Scientist: A methionine sits among acidic side chains on a helical face of our target, an SCP domain-containing protein from Corynebacterium.

The target sequence is: MKNIVRTVAATIIASSLLLPTTAVTASAQSSLSSGTFDLGMSHDSDPVAVQLEKAFEDYGLSRGHSLDLNAEMRAELLLRSVIKGHTITRNGRYLQLDPASNTLSSVSTVTPKEIQDFLEGINGGERLATSYFSGAPFRFGVAVGVKNGTYYLVTTQFTN

The starting minibinder is: MTREELRELAERFDARLSDRRVERYAARYPDEVRFLARRFGADPDDLEAVKAVLSFYLSALQR

Predicted starting complex, target first:
């Protein structure tokens, strides 16, 4: 089973090389534990996370940057890794440069006040996004989630 | 690969996408989503098939 899955996945990815989708990957409820489901679904059901993700994307678009589905999905994977505890932030941050895919990913913890200030357009609230989007246009993706009351803003941009 | 096989793969690798996430990807990336659906043999107008393809593609990016 596992070998068949990896073989089929590699074949499918290889045959789709005609797009710049990149060969970056170059392989309860019967459950009584309610905690398990929280990790898999919380970022899509938390209204603050949903609002921040959309607003951050819209800000980047307004600054001339562009959304990219592969960058979006990479940010989603990194967010899931953080929520599962497989990726650890230090001082509320994590950076990952991947030369094979030409991506730079970041994780930032963000406070409810920072989120609210950004969403309301309060003076200075835009700092959540301004340094990330201040330079020349790039392709990017964003995923926002929450674990135990902590919000994570995850971004991936292409460096090429 | 069939829709059921794609879903099984995504589930195994904890790569399932919610309906809301799929709808957002389809809204933001319509051309890319339609292309991926066709590439993996799914009807791009069948939202359940699209969900299976996107979930599988997400799982493939983990590798």
């Amino acid at each position: 089973m596992k070998n068949i899955v990896r073989t089929v996945a590699a074949t499918i990815i290889a045959s789709s090389l005609l797009l710049p989708t990149t060969a970056v990957t170059a392989s309860a409820q019967s459950s009584l534990s309610s905690g398990t489901f929280d990790l898999g679904m919380s970022h899509d059901s938390d209204p603050v996370a949903v609002q921040l993700e959309k607003a951050f994307e819209d800000y980047g678009l307004s600054r001339g940057h562009s959304l990219d589905l592969n960058a979006e999905m990479r940010a989603e994977l990194l967010l899931r890794s953080v929520i599962k505890g497989h990726t650890i932030t230090r001082n509320g941050r994590y950076l990952q440069l991947d030369p094979a895919s030409n991506t730079l990913s970041s994780v930032s913890t963000v406070t409810p006040k920072e989120i609210q200030d950004f969403l309301e357009g309060i003076n200075g609230g835009e700092r959540l996004a301004t340094s990330y989007f201040s330079g020349a246009p790039f392709r990017f993706g964003v995923a926002v989630g929450v674990k135990n009351g902590t919000y994570y803003l995850v971004t991936t941009q292409f460096t090429n | 690969m069939t829709r059921e096989e794609l879903r099984e793969l995504a589930e195994r690798f904890d790569a399932r996408l919610s309906d809301r996430r799929v709808e957002r990807y389809a809204a933001r990336y319509p051309d890319e989503v339609r292309f991926l659906a066709r590439r993996f043999g799914a009807d791009p107008d069948d939202l359940e098939a699209v969900k299976a393809v996107l979930s599988f593609y997400l799982s493939a990016l983990q590798r």

How do they meet?

Colleague: All structures and binding outcomes here are computed, not measured. Binder helix 4 rests against that methionine, target Met73, while arginines on binder helix 2 pair with the target's acids.

Scientist: For round one, predict what the binder edit Ala60Pro does to engagement.

Colleague: Probably far weaker engagement. Ala60 has no lasting target contact, yet the variant cannot be placed reliably. Proline lacks a backbone amide hydrogen and likely disrupts helix 4.

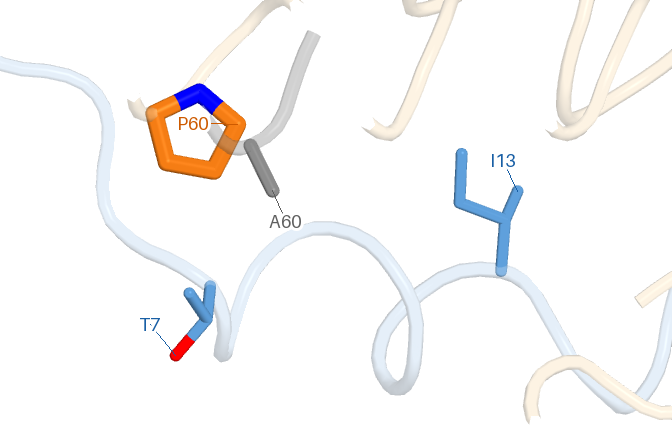
Ala60Pro with target Thr7 and Ile13, showing the old side chain in gray, the new in orange and target residues in blue. These views use one predicted model apiece and draw its polar contacts as dashes; the text counts only contacts that most of the models share.

Scientist: Does Arg16Val hold the target more firmly than the starting design?

Colleague: Yes, more firmly in the prediction, so it becomes the current lead. Either loop residue hydrogen-bonds to target Arg80 through its backbone. The pose shifts and some salt bridges disappear elsewhere, so the contacts don't explain the gain.

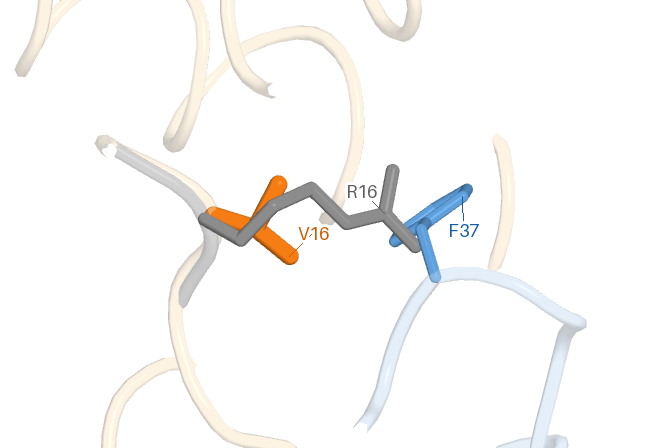
Arg16Val with target Phe37, the old binder overlaid on the new pose.

Scientist: True or false: Arg7Leu/Glu48Leu/Leu54Ile/Leu58Phe binds less tightly than the current lead.

Colleague: True, it is predicted to bind less tightly. On helix 4, Phe58 adds contact with target Glu76 and Arg80, but Ile54 only grazes target Met73, where leucine packed. Leu7 and Leu48 make no steady contact. Poorer fit around the methionine may matter, though no edit is isolated.

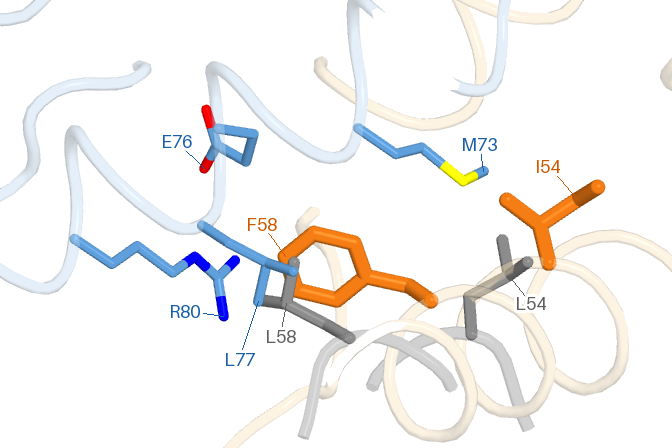
Leu58Phe and Leu54Ile with target Met73, Glu76, Leu77 and Arg80.

Scientist: What would Arg7Leu/Arg21Tyr/Leu47Lys/Gln62Ile do to engagement?

Colleague: Probably weaken it. Arg21 on helix 2 forms salt bridges with target Asp44, Glu53 and Glu76. Tyrosine packs there but lacks the charge, a plausible cost among these edits. Lys47 also loses leucine's contact with target Leu32, while Ile62 stays against target Leu77.

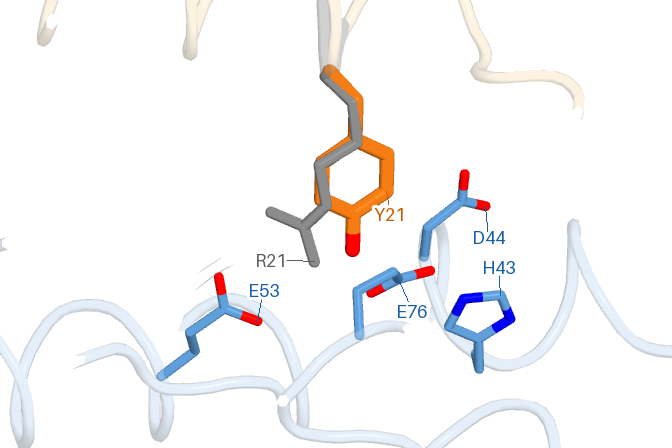
Arg21Tyr with target His43, Asp44, Glu53 and Glu76, the old binder overlaid on the new pose.

Scientist: I'm curious whether Asp19Pro leaves the target bound more firmly.

Colleague: No, less firmly, as modelled. It removes a like-charge approach to target Asp38 and gains salt bridges elsewhere, but loses packing against target Leu32. The contacts give no clear explanation; proline may alter the start of helix 2.

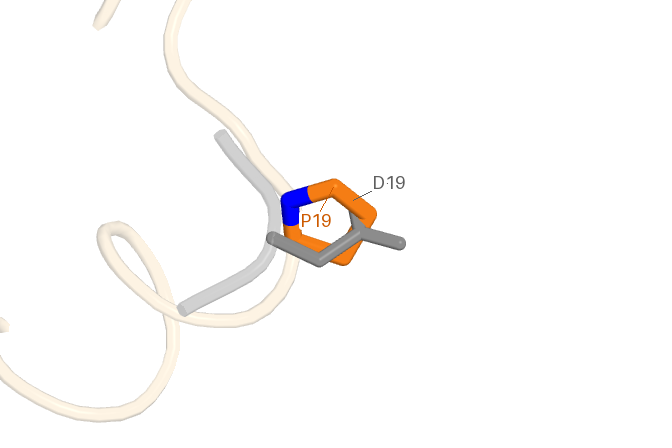
Asp19Pro, the old binder overlaid on the new pose, with no target residue close enough to draw.

Scientist: True or false: Asp14Val binds less tightly.

Colleague: True, predicted binding is far weaker. This loop position loses its backbone hydrogen bond to target Arg80 and its salt bridge with target Lys84. Branched, nonpolar valine may also favor a different loop shape.

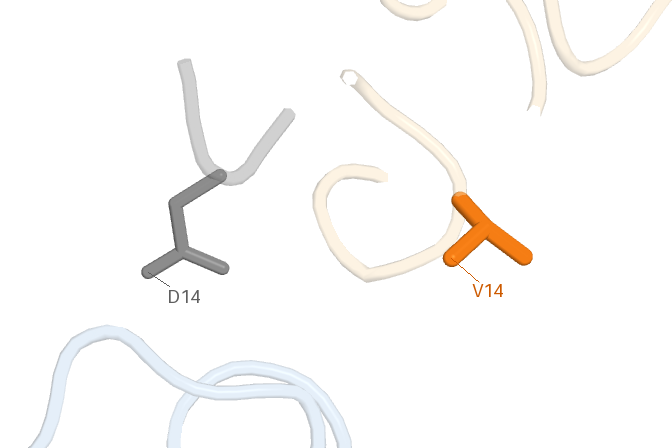
Asp14Val, the old binder overlaid on the new pose, with no target residue within drawing range.

Scientist: Predict the consequence of Ser18His.

Colleague: Probably weaker engagement. The loop serine hydrogen-bonds to target Asp44, whereas histidine merely rests against it. A small hydroxyl seems to suit that carboxylate better than a ring.

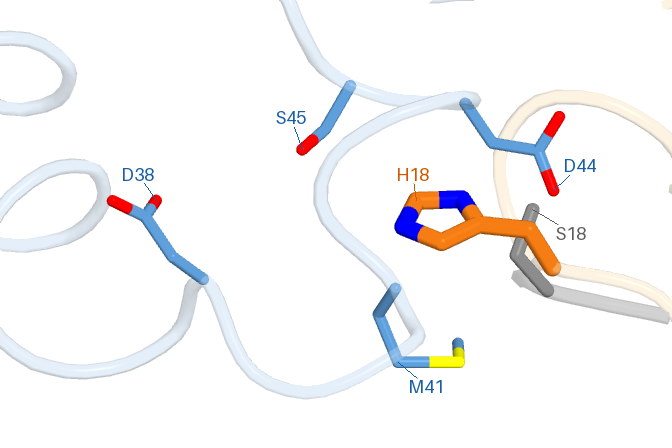
Ser18His with target Asp38, Met41, Asp44 and Ser45.

Scientist: Would Glu11Phe/Glu48Thr/Lys51His/Ala52Ile give a firmer hold?

Colleague: No, the computed hold is much weaker. Phe11 gains packing against target Leu39, and His51 and Ile52 against target Phe37, which position 48 stops brushing. Those added contacts don't explain the drop.

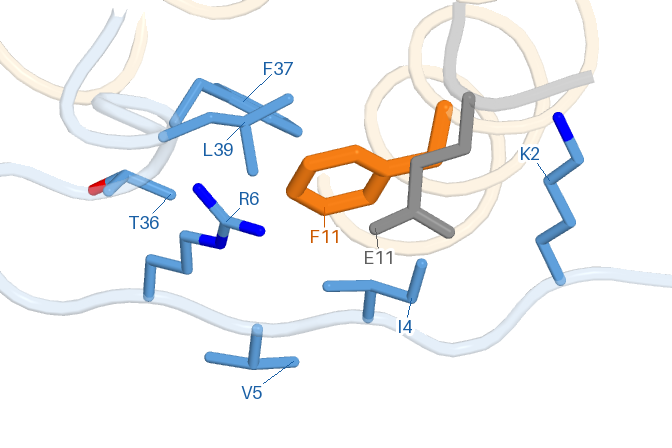
Glu11Phe with target residues including Thr36, Phe37 and Leu39.

Scientist: True or false: Tyr29Leu/Glu32Gln binds less tightly.

Colleague: False; it is predicted to bind more tightly and becomes the current lead. In the loop, Leu29 gives up tyrosine's hydrogen bond to target Glu72 but stays against target Leu67 and Leu69. On helix 3, Glu32 only grazed the latter; Gln32 packs against it and hydrogen-bonds to both leucines' backbones. Its amide can donate hydrogen bonds, unlike a carboxylate, which may help, though the edits come together.

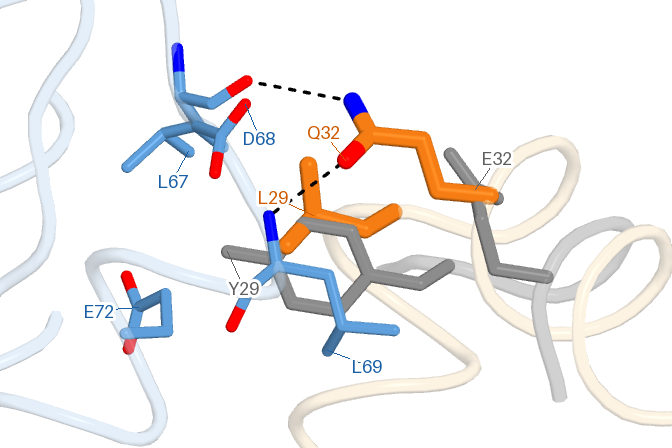
Tyr29Leu/Glu32Gln with target Leu67, Asp68, Leu69 and Glu72.

Scientist: What do you expect from Ala15Gln/Arg20Glu/Ala27Glu/Gln62Ala?

Colleague: Probably stronger engagement, and this becomes the current lead. Gln15 hydrogen-bonds to target Arg80, which alanine only brushed, and Glu27 adds a salt bridge with target Lys54. Position 20 trades packing on target Ser45 for a graze of target Asp44, while Ala62 still meets target Leu77. The new polar pairs may outweigh binder Asp14 losing its bonds to target Arg80 and Lys84, but no single edit can be credited.

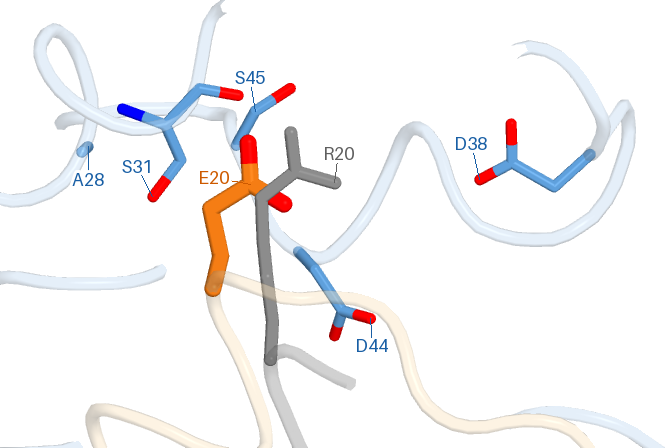
Arg20Glu with target residues including Asp38, Asp44 and Ser45.

Scientist: Is the target held more firmly with Asp14Gly/Lys51His?

Colleague: No, far less firmly by prediction, with no dependable pose. In the current lead, Asp14 only skims target Arg80 and Lys51 has no steady partner, so contacts explain little. Glycine might make the loop too flexible, but histidine could contribute too.

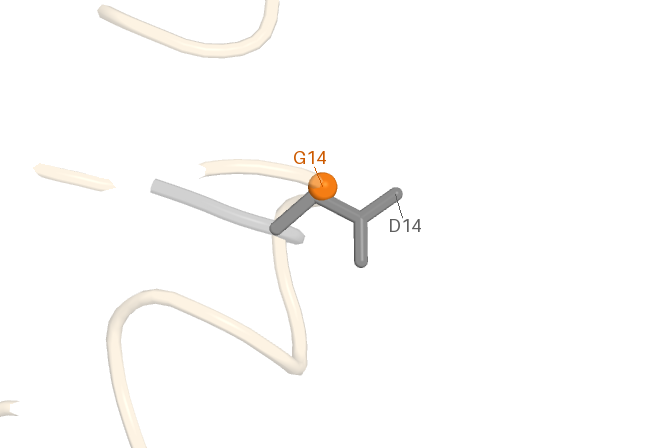
Asp14Gly, the variant overlaid on the earlier pose, with no target residue near enough to draw.

Scientist: True or false: Val16Leu/Leu17Phe binds less tightly.

Colleague: True, much less tightly in the model. Phe17 settles against target Met73, which leucine only grazed, but Leu16 loses valine's packing on target Met41 and backbone bond to target Arg80. Binder Gln15 and Glu27 lose their polar pairings too. The extra bulk may displace the loop.

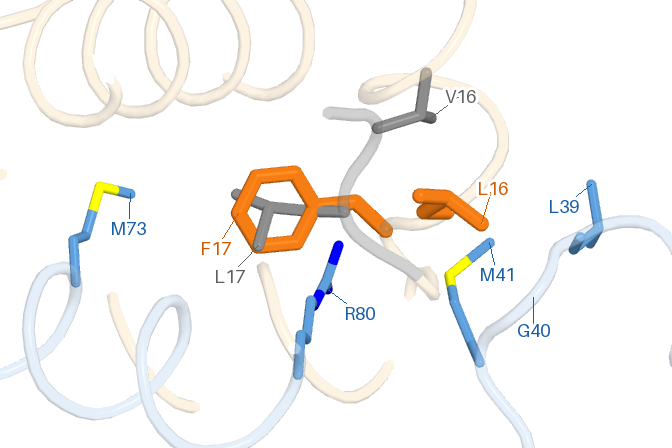
Val16Leu/Leu17Phe with target Leu39, Gly40, Met41, Met73 and Arg80.

Scientist: How should Phe40Tyr/Lys51His affect engagement?

Colleague: It probably weakens it greatly. Neither position, on helices 3 and 4, holds the target before or after. Yet the pose shifts, and binder Gln15, Ser18 and Arg24 lose hydrogen bonds, suggesting an indirect effect. Lys51His keeps accompanying large losses, but never appears alone.

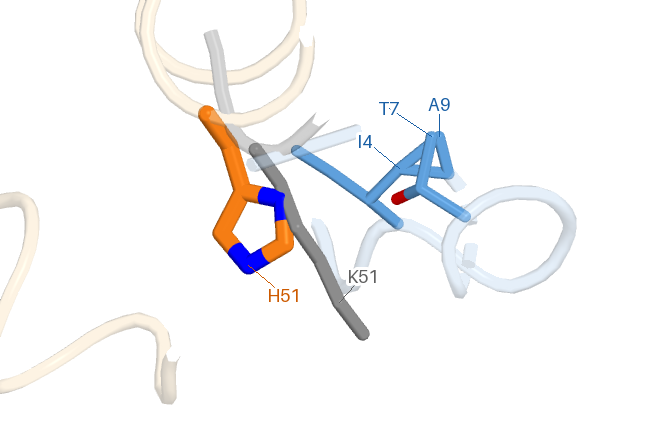
Lys51His with target Ile4, Thr7 and Ala9.

Scientist: In this round, does Val16Ala/Leu17Ile/Arg24Ser/Arg28Met bind more firmly?

Colleague: No, predicted binding is far weaker, and its placement is uncertain. In the current lead, Arg24 pairs with target Glu53, and Arg28 with target Glu57 and Asp58. Neutral replacements cannot form those salt bridges, though the loop edits may also cost something.

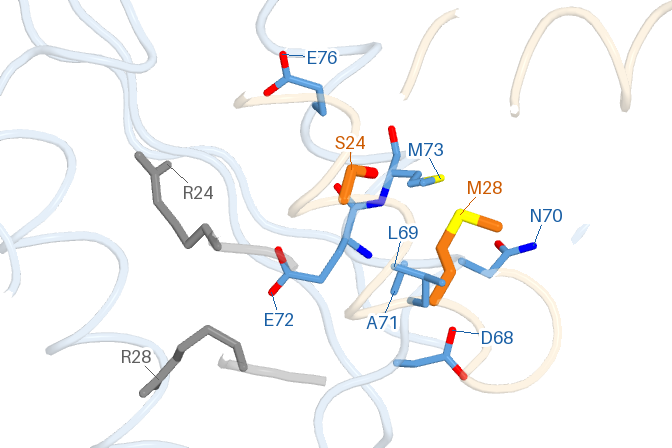
Arg28Met and Arg24Ser with target residues including Leu69, Glu72 and Met73, the variant overlaid on the earlier pose.

Scientist: True or false: Gln15Val/Glu20Ala/Leu29Tyr/Ala62Ser binds less tightly.

Colleague: True, by prediction. Tyr29 regains its hydrogen bond to target Glu72, and Ser62 stays on target Leu77, but Val15 and Ala20 have no steady partners. The bonds from position 15 to target Arg80, Glu27 to target Lys54 and Gln32 to target Leu67 vanish, perhaps outweighing the gains.

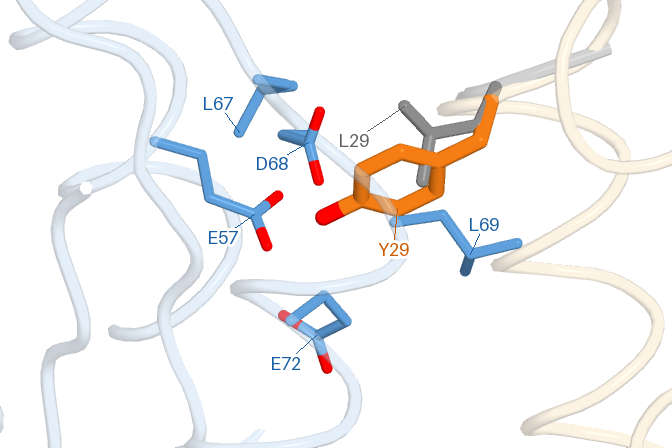
Leu29Tyr with target Glu57, Leu67, Asp68, Leu69 and Glu72, the old binder overlaid on the new pose.

Scientist: Predict the consequence of Met1Pro.

Colleague: Probably no real change in engagement, so the current lead stays. Neither residue at this chain end makes lasting target contact.

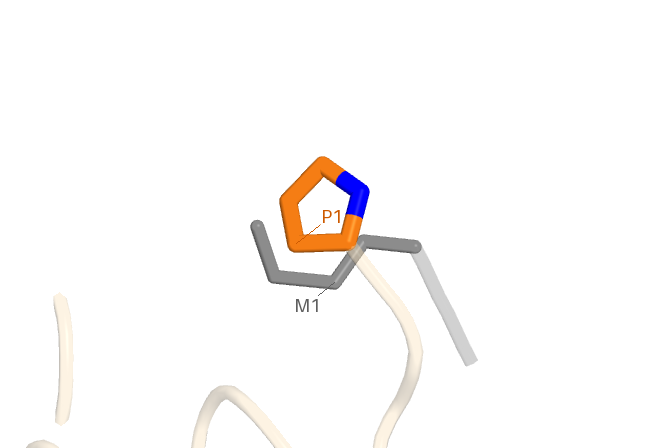
Met1Pro, the old binder overlaid on the new pose, with no target residue close enough to show.

Scientist: I'm curious whether Glu20Lys/Arg21Lys/Glu23Asp/Glu27Tyr holds more firmly.

Colleague: No, it is expected to hold far less firmly, and no reliable pose emerges. Among these helix 2 edits, Tyr27 removes the charge that paired with target Lys54. Lys21 stays positive but may not span target Asp44, Glu53 and Glu76 as arginine's broad tip does. Positions 20 and 23 had little or no contact to lose.

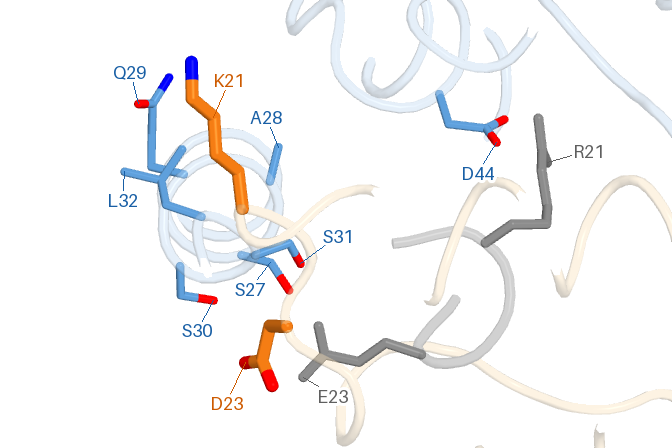
Arg21Lys and Glu23Asp with target residues including Ser31, Leu32 and Asp44, the variant overlaid on the earlier pose.

Scientist: Which design comes out best overall?

Colleague: The one carrying Ala15Gln/Arg16Val/Arg20Glu/Ala27Glu/Tyr29Leu/Glu32Gln/Gln62Ala. It is predicted to bind far better than the start, with a confidently modelled interface.

Its sequence is: MTREELRELAERFDQVLSDERVERYAERLPDQVRFLARRFGADPDDLEAVKAVLSFYLSALAR

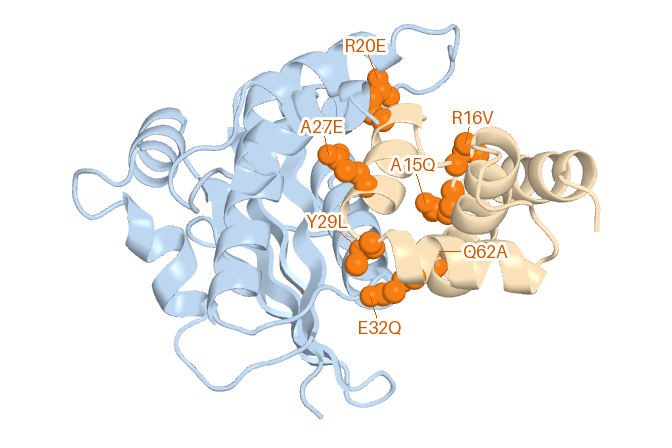
The final complex, with the target pale blue, the binder pale orange and side chains that differ from the start as orange spheres.

Scientist: So what does this target want from a binder?

Colleague: The predictions favor arginines at binder positions 21, 24 and 28 facing the target's acids, with Glu27 opposite target Lys54. In the preceding loop, they favor keeping Asp14, with polar Gln15 and the backbone of compact Val16 bonding to target Arg80, and Ser18's small hydroxyl at target Asp44.

They also favor nonpolar packing: binder Tyr25, Leu54, Tyr57, Leu58 and Leu61 around target Met73, and binder Leu29 against target Leu67 and Leu69, whose backbones meet the amide of binder Gln32.

They disfavor proline at binder positions 19 and 60, valine at 14 and histidine at 18. Replacing those arginines, enlarging positions 16 and 17, or introducing His51 also looks risky, though that evidence comes only from combined edits.